Side-chain replacements in a minibinder against a putative glycosyltransferase

A phenylalanine on a strand of the target, a putative glycosyltransferase from Thermoanaerobacterium, offered its ring to a three-helix minibinder of 65 residues. All structures and binding outcomes described here were computed, not measured.

Target sequence: MENIKPGQKIEISIGKSNNKYTSKIDDISADGTLLIEAPMHNGHFVPVRIGAKLNITFFNKNGIYTFDGIVINRFLGNISFIQLKRITDIGKLQRRQFFRLEKIMEFKYKISDDSEIMEKGVIKDISGGGFRAKVKKKLEVGTEIICFLNLDDEFEEIAQKCKVIRCNFFEDGYEIAVQYADIEDRLREKIISFIFKEQRKLKRRQINL

Starting binder: SEFAVELEIMLRVMGRILIKEGSISDEKMKEFMELFGIDPDNPQLFSFVKSMVQRYADEIARAEQ

Backbone model:
């Protein structure tokens, strides 16, 4: 199945109802027939009859997709499954996009293995997964660095281990991209909260001329 | 798979907000969707994100018990 694979989380809508459920794809047969876990609501399996039309929504590396299917069988037990035959083409709901806040921010970093030397750079954009920046010295791809970020007045300076995933010569220095490494969930939430607040500020400036 | 990674991160962040606060408002949902370039005015996309946020919240809660 070109955009679907076992283990994928899905949303199920049954018939014309507004009721939505979550499930996952358990298996895909050679003919493309899907085996999905029966949807659950409040700890109970939702009854779905043979012949019911389901709408399925899922995401992959390329975007968010949807299709319709017909229930052709069900397997009842302690864990219940539904066999679904796809009856429409897979439609794309959302194009792939890059999630970035463009914001010029100074930052500091040091090489994590033994450096006492604090280097400086300039972030160009930032996301919940990492950032793109300009630095003076080349950093090899795969290098781990400790980055020190001052997001806003609500947060103390944060220290976050990052992995360099790209480094290209640019002007008088290097443009790098980094991913956060071993980031704690609370810290990632702070970064995303900062991004969210900054995006709102940009929207207010555009509206309030 | 850059899109899937960032979407999954967004869903986990929103899931933690849901756990901590007991709910997440439609307005906050739409603002996260806009941040990640997902059309909040598409009702099927809004429904999907909401469903996934709940699914990830449930998984996080189970893993922390």
């Amino acid at each position: 199945m070109e955009n679907i694979k076992p283990g994928q989380k899905i949303e199920i809508s049954i018939g014309k109802s507004n009721n939505k459920y979550t499930s996952k794809i358990d298996d895909i047969s050679a003919d493309g027939t899907l085996l999905i876990e029966a949807p659950m609501h409040n700890g109970h399996f939702v009854p779905v009859r043979i012949g019911a039309k389901l709408n399925i929504t899922f995401f992959n590396k390329n975007g968010i997709y949807t299709f319709d299917g017909i229930v052709i069988n069900r397997f009842l037990g302690n864990i219940s499954f539904i066999q679904l035959k796809r009856i429409t083409d897979i439609g794309k709901l959302q194009r792939r996009q890059f999630f970035r806040l463009e914001k010029i921010m100074e930052f500091k970093y040091k090489i994590s293995d033994d450096s006492e030397i604090m280097e400086k750079g300039v972030i160009k954009d930032i996301s919940g997964g990492g950032f793109r920046a300009k630095v003076k010295k080349k950093l090899e791809v795969g290098t781990e660095i400790i980055c020190f970020l001052n997001l806003d007045d609500e947060f103390e300076e944060i220290a976050q281990k990052c992995k360099v995933i790209r480094c290209n010569f640019f002007e008088d220095g290097y443009e790098i991209a980094v991913q956060y490494a071993d980031i704690e969930d609370r810290l990632r939430e702070k970064i995303i909260s900062f991004i969210f607040k900054e995006q709102r500020k940009l929207k207010r400036r555009q509206i309030n001329l | 798979s850059e899109f899937a990674v960032e979407l999954e991160i967004m869903l986990r962040v929103m899931g933690r907000i849901l756990i901590k606060e007991g709910s997440i408002s439609d307005e906050k949902m739409k603002e996260f969707m806009e941040l990640f370039g997902i059309d909040p005015d598409n009702p099927q996309l809004f429904s999907f994100v909401k469903s996934m946020v709940q699914r990830y919240a449930d998984e996080i809660a189970r893993a922390e018990q």

That ring, target F59, lay against binder helices 1 and 3, while helix 2 met a target helix. Each trial was compared with the parent, meaning the best design up to that point.

Trial 1 made Q44M+S47D in helix 3. Binder Q44 had hydrogen-bonded to target N55, T57 and T66, and binder S47 to target E11. Predicted binding was far lower, and the variant had no reliable pose. Methionine cannot reproduce glutamine's hydrogen bonds, and aspartate could repel E11, so either may have been responsible.

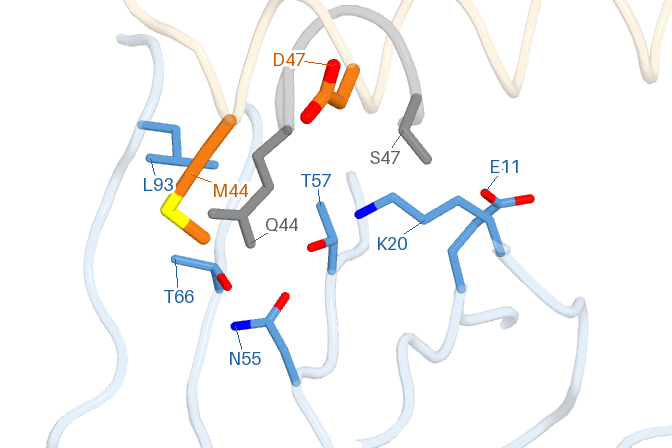
Q44M+S47D near target E11, N55, T57 and T66, with old side chains gray, new ones orange and target residues blue. These views use one predicted model apiece and draw its polar contacts as dashes; the text counts only contacts that most of the models share.

Trial 2, F48T, replaced a helix 3 ring that rested against target E11, T57, F58, F59 and I64. The parent was predicted to be much the better binder. The variant could not be placed with confidence, probably because a small, polar threonine could not cover this broad patch of strands.

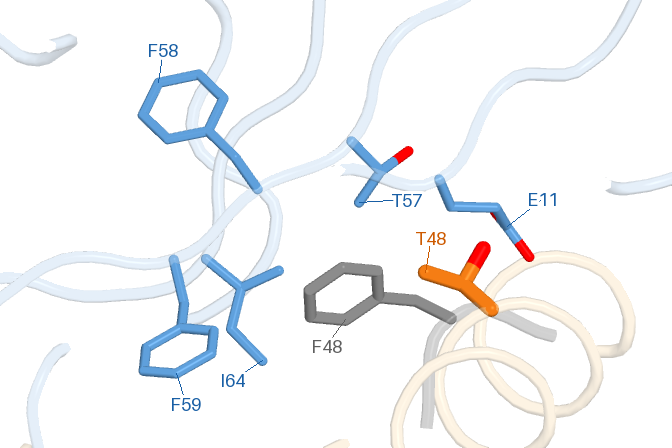
F48T laid onto the parent's pose, with target E11, T57, F58, F59 and I64.

Trial 3, I38M, changed a binder loop residue that leaned on target Q94. It seemed unfavorable to modelled binding. Methionine only grazed target I64 and Q94, suggesting that a flexible chain filled this spot less well than a branched one.

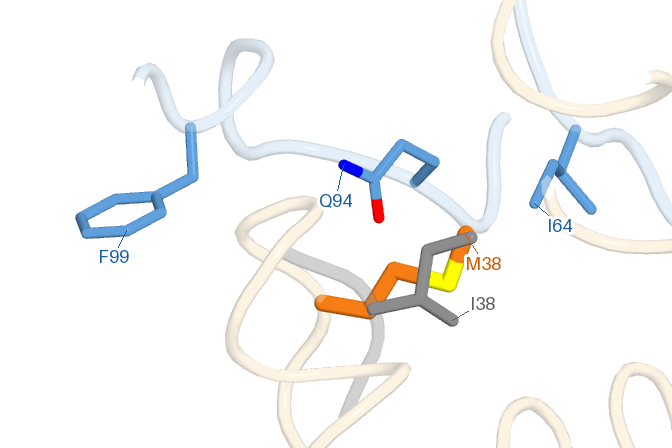
I38M beside target I64, Q94 and F99.

In trial 4, D39S altered the next loop residue, whose backbone hydrogen-bonded to target Q94. Per the model, it probably lowered affinity. Serine lost the bond and scarcely reached Q94, so the aspartate side chain may have helped hold the loop in shape.

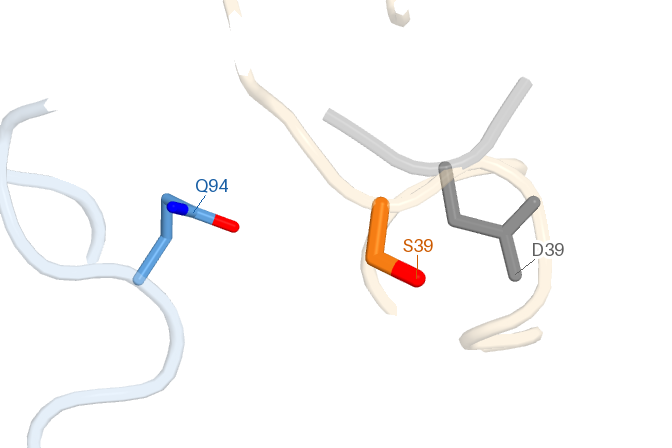
D39S beside target Q94.

Trial 5, E59P, replaced the helix 3 glutamate that formed a salt bridge with target K9. In the model, it appeared to leave the binder worse at binding. Proline made no lasting contact; elsewhere, binder E8 met target F59 and binder F3 left target R96. Both the lost charge pair and proline's tendency to disrupt helices were plausible causes.

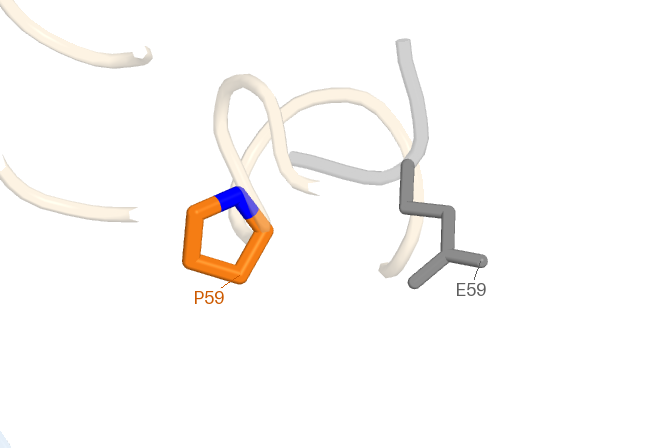
E59P, with the parent laid onto the new pose and no target residue near enough to draw.

Trial 6, I9A, shortened a helix 1 side chain that touched target R188. Computed binding was far higher, and the variant became the parent. Alanine still touched R188, while binder R12 gained a salt bridge with target E189 and binder L35 reached target Q199, although binder I38 left target Q94. The smaller, helix-favoring residue likely let helix 1 settle better against the target helix.

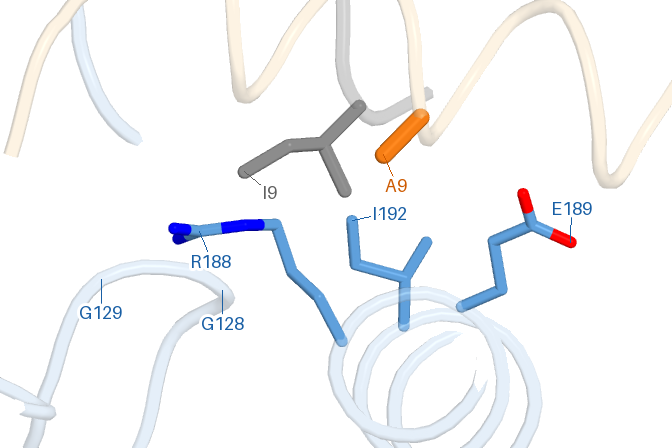
I9A among target G128, G129, R188, E189 and I192.

Trial 7, S51H, enlarged a helix 3 residue that touched and hydrogen-bonded to target E11. The variant roughly matched the parent in predicted binding and was not kept. Histidine also bonded to E11 and lay against target K20, so preserving the hydrogen bond may have been enough.

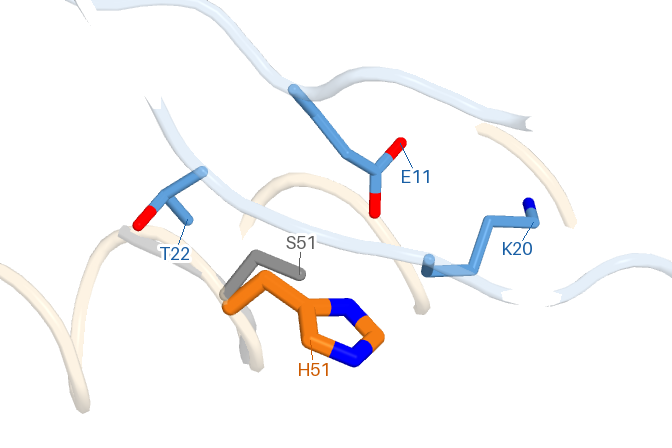
S51H with target E11, K20 and T22.

In trial 8, V13R replaced a helix 1 valine nestled against target E189, I192 and S193. The replacement seemed detrimental to computed binding. Arginine found no stable partner despite the nearby glutamate, and binder A4, V5 and E6 lost contacts. A long, charged chain probably did not fit where the compact valine had.

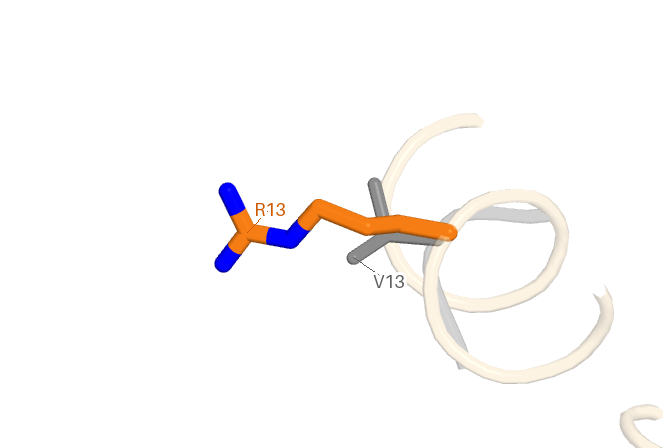
V13R, with the parent laid onto the new pose and no target residue close enough to show.

Trial 9 combined F3V+M52R. Binder F3 had touched target K61, G63, I64 and R96, and binder M52 had touched target K9, I10 and T22. The model indicated a large drop in affinity. The pose shifted, leaving valine against target F98 and arginine bonded to target N55 but near the positive target K20. Lost aromatic packing and charge repulsion could both have contributed.

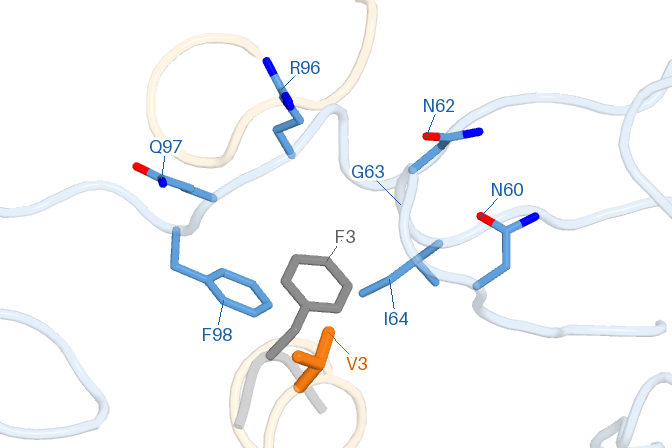
F3V with target G63, I64, R96 and F98.

Trial 10, F48K, put lysine in place of the binder ring covering target E11, T57, F58, F59 and I64. In the model, this left the binder far worse at binding. Lysine formed a salt bridge with E11 and hydrogen bonds to target N55 and T57, but approached the like charge of target K20. Together with F48T, this suggested that polar groups could not substitute for the ring's broad nonpolar surface.

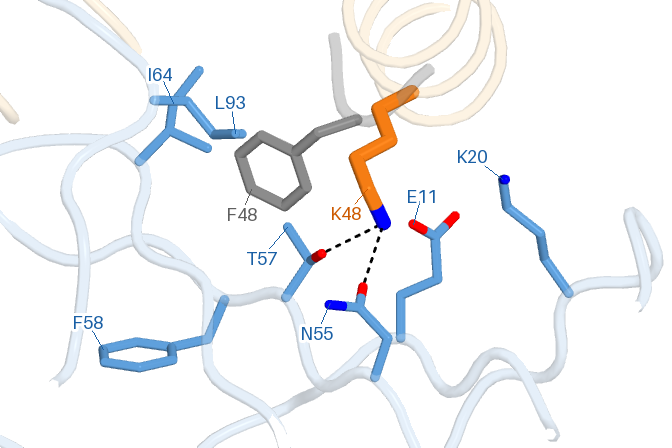
F48K with target E11, K20, N55, T57 and I64.

Trial 11, M10G, removed a helix 1 side chain that only brushed target I192. Predicted binding was higher, and the replacement was carried forward. Glycine was just as marginal a contact, but binder M14 gained packing against target F196 as binder L7 left target I64. Removing bulk may have let the helix reseat, outweighing glycine's usual cost to helix stability.

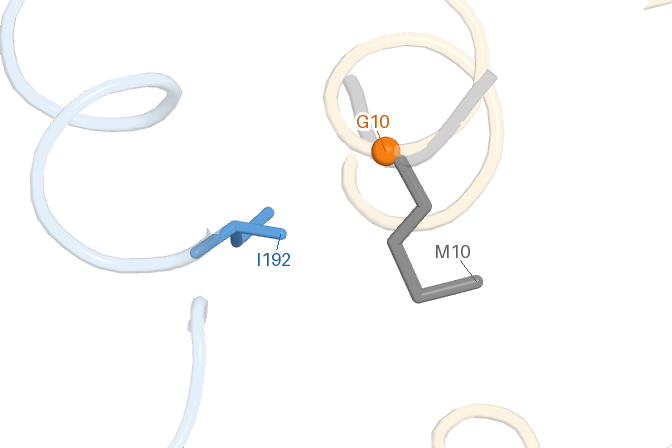
M10G beside target I192.

Trial 12 paired R16A+L35R. Binder R16 had formed a salt bridge with target E189 while lying against the positive target R186, and binder L35 had sat among target F99, I195, F196 and Q199. The parent was predicted to bind far better, and no dependable pose emerged. Forcing a charge into leucine's largely nonpolar patch was a plausible cause, though the trial did not separate the replacements.

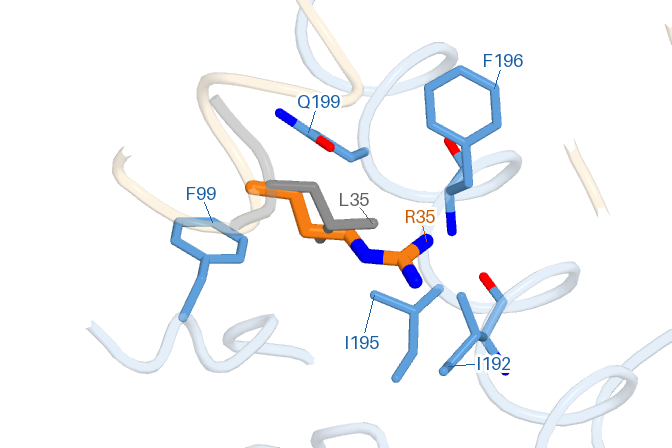
L35R laid onto the parent's pose, with target F99, I192, I195, F196 and Q199.

Trial 13, E59D, shortened the binder acid paired with target K9. It seemed inconsequential for modelled binding, and the parent stayed. Unlike proline, aspartate kept the salt bridge, suggesting that either acid could serve here.

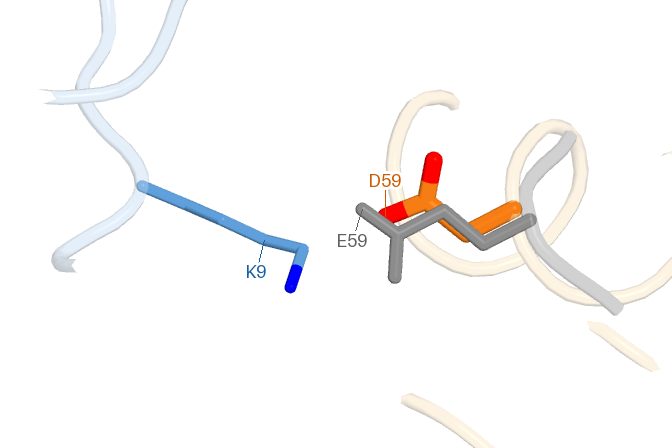
E59D beside target K9.

In trial 14, A4G removed a helix 1 methyl group resting on target F59, N60 and K61. Per the model, affinity probably changed little, and alanine was retained. Glycine only skimmed those residues, but binder S1 gained a hydrogen bond to target R188 and binder E8 reached target F59, perhaps compensating.

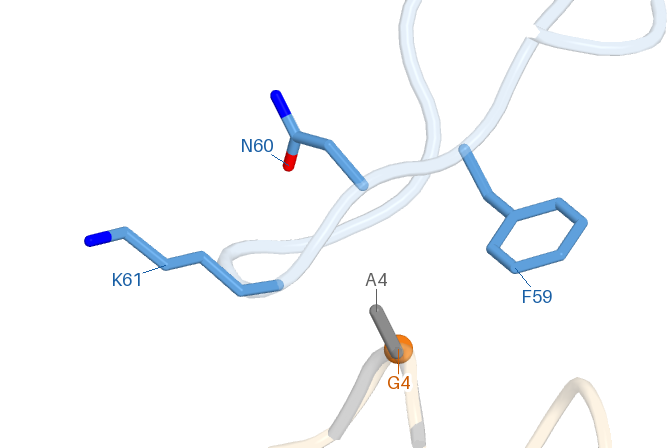
A4G with target F59, N60 and K61.

Trial 15 made E2D+K28L. Binder E2 had touched target K61, while binder K28 in helix 2 lay against target F196 and the like-charged R200. In the model, the pair appeared to improve binding, and both entered the parent. Aspartate made only faint contact with target K61 and F98, leucine kept the packing on F196 and R200, and binder E31 also reached F196. Relief of charge repulsion was a reasonable explanation, but neither replacement was tested alone.

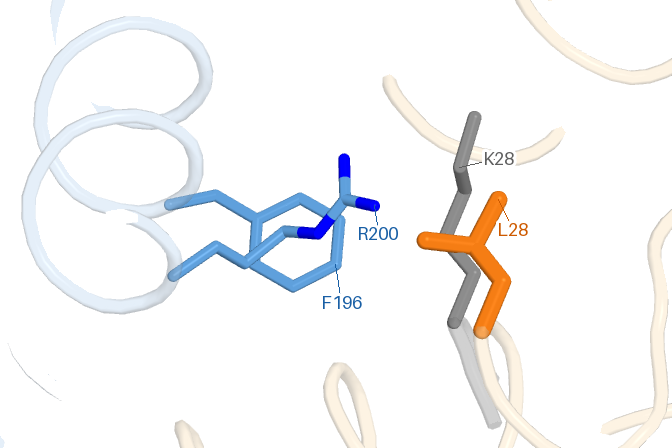
K28L with target F196 and R200.

Trial 16, R16Y, replaced the binder arginine that paired with target E189 and touched target R186. Predicted binding held steady, so the parent stood. Tyrosine hardly touched E189, and losing an attraction and a repulsion together may have cancelled out.

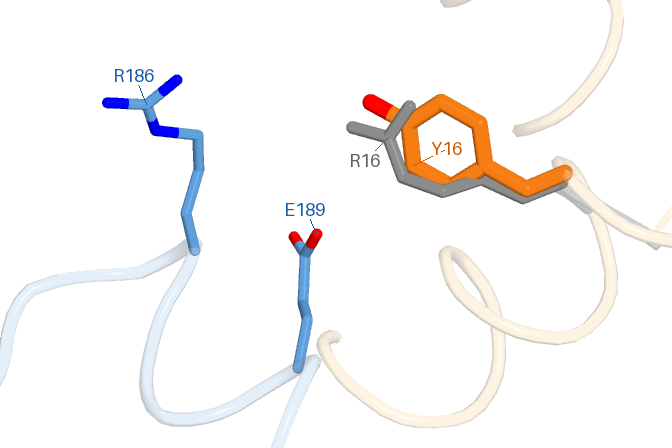
R16Y with target R186 and E189.

Trial 17, S1Q, lengthened the binder's first residue, which lay against target F98. The variant was computed to bind about as well as the parent and was not adopted. Glutamine made only glancing contact with target F98, G129 and Q179, as might be expected at a mobile chain end.

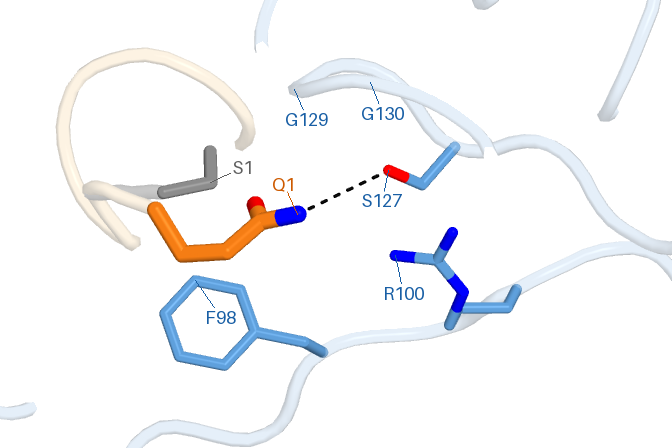
S1Q near target F98, R100, S127 and G129.

The best design overall carried E2D+I9A+M10G+K28L. It had a confidently modelled interface and was predicted to bind far better than the start.

Final binder: SDFAVELEAGLRVMGRILIKEGSISDELMKEFMELFGIDPDNPQLFSFVKSMVQRYADEIARAEQ

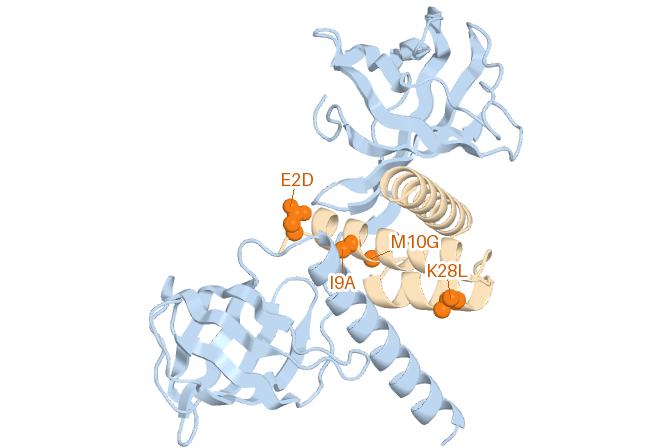
The final complex, with the target pale blue, the binder pale orange and side chains that differ from the start as orange spheres.

On the target's strands, the predictions favored an aromatic ring at binder position 48, a hydrogen-bonding side chain at 51 for target E11, and an acid at 59 for target K9. In the binder loop, they preferred I38 and D39 to the alternatives tried. They also supported keeping binder F3, L35 and M52 large and nonpolar, and Q44 and S47 neutral and polar, although that evidence came only from paired replacements.

Against the target helix, the predictions favored small residues at binder positions 9 and 10, a compact nonpolar one at 13 and, tentatively, leucine at 28 beside target F196 and R200. Binder positions 1, 4 and 16 each tolerated a change. The choices to avoid were polar residues at 48, proline at 59, arginine at 13 and, less certainly, charges facing nonpolar patches or like charges on the target.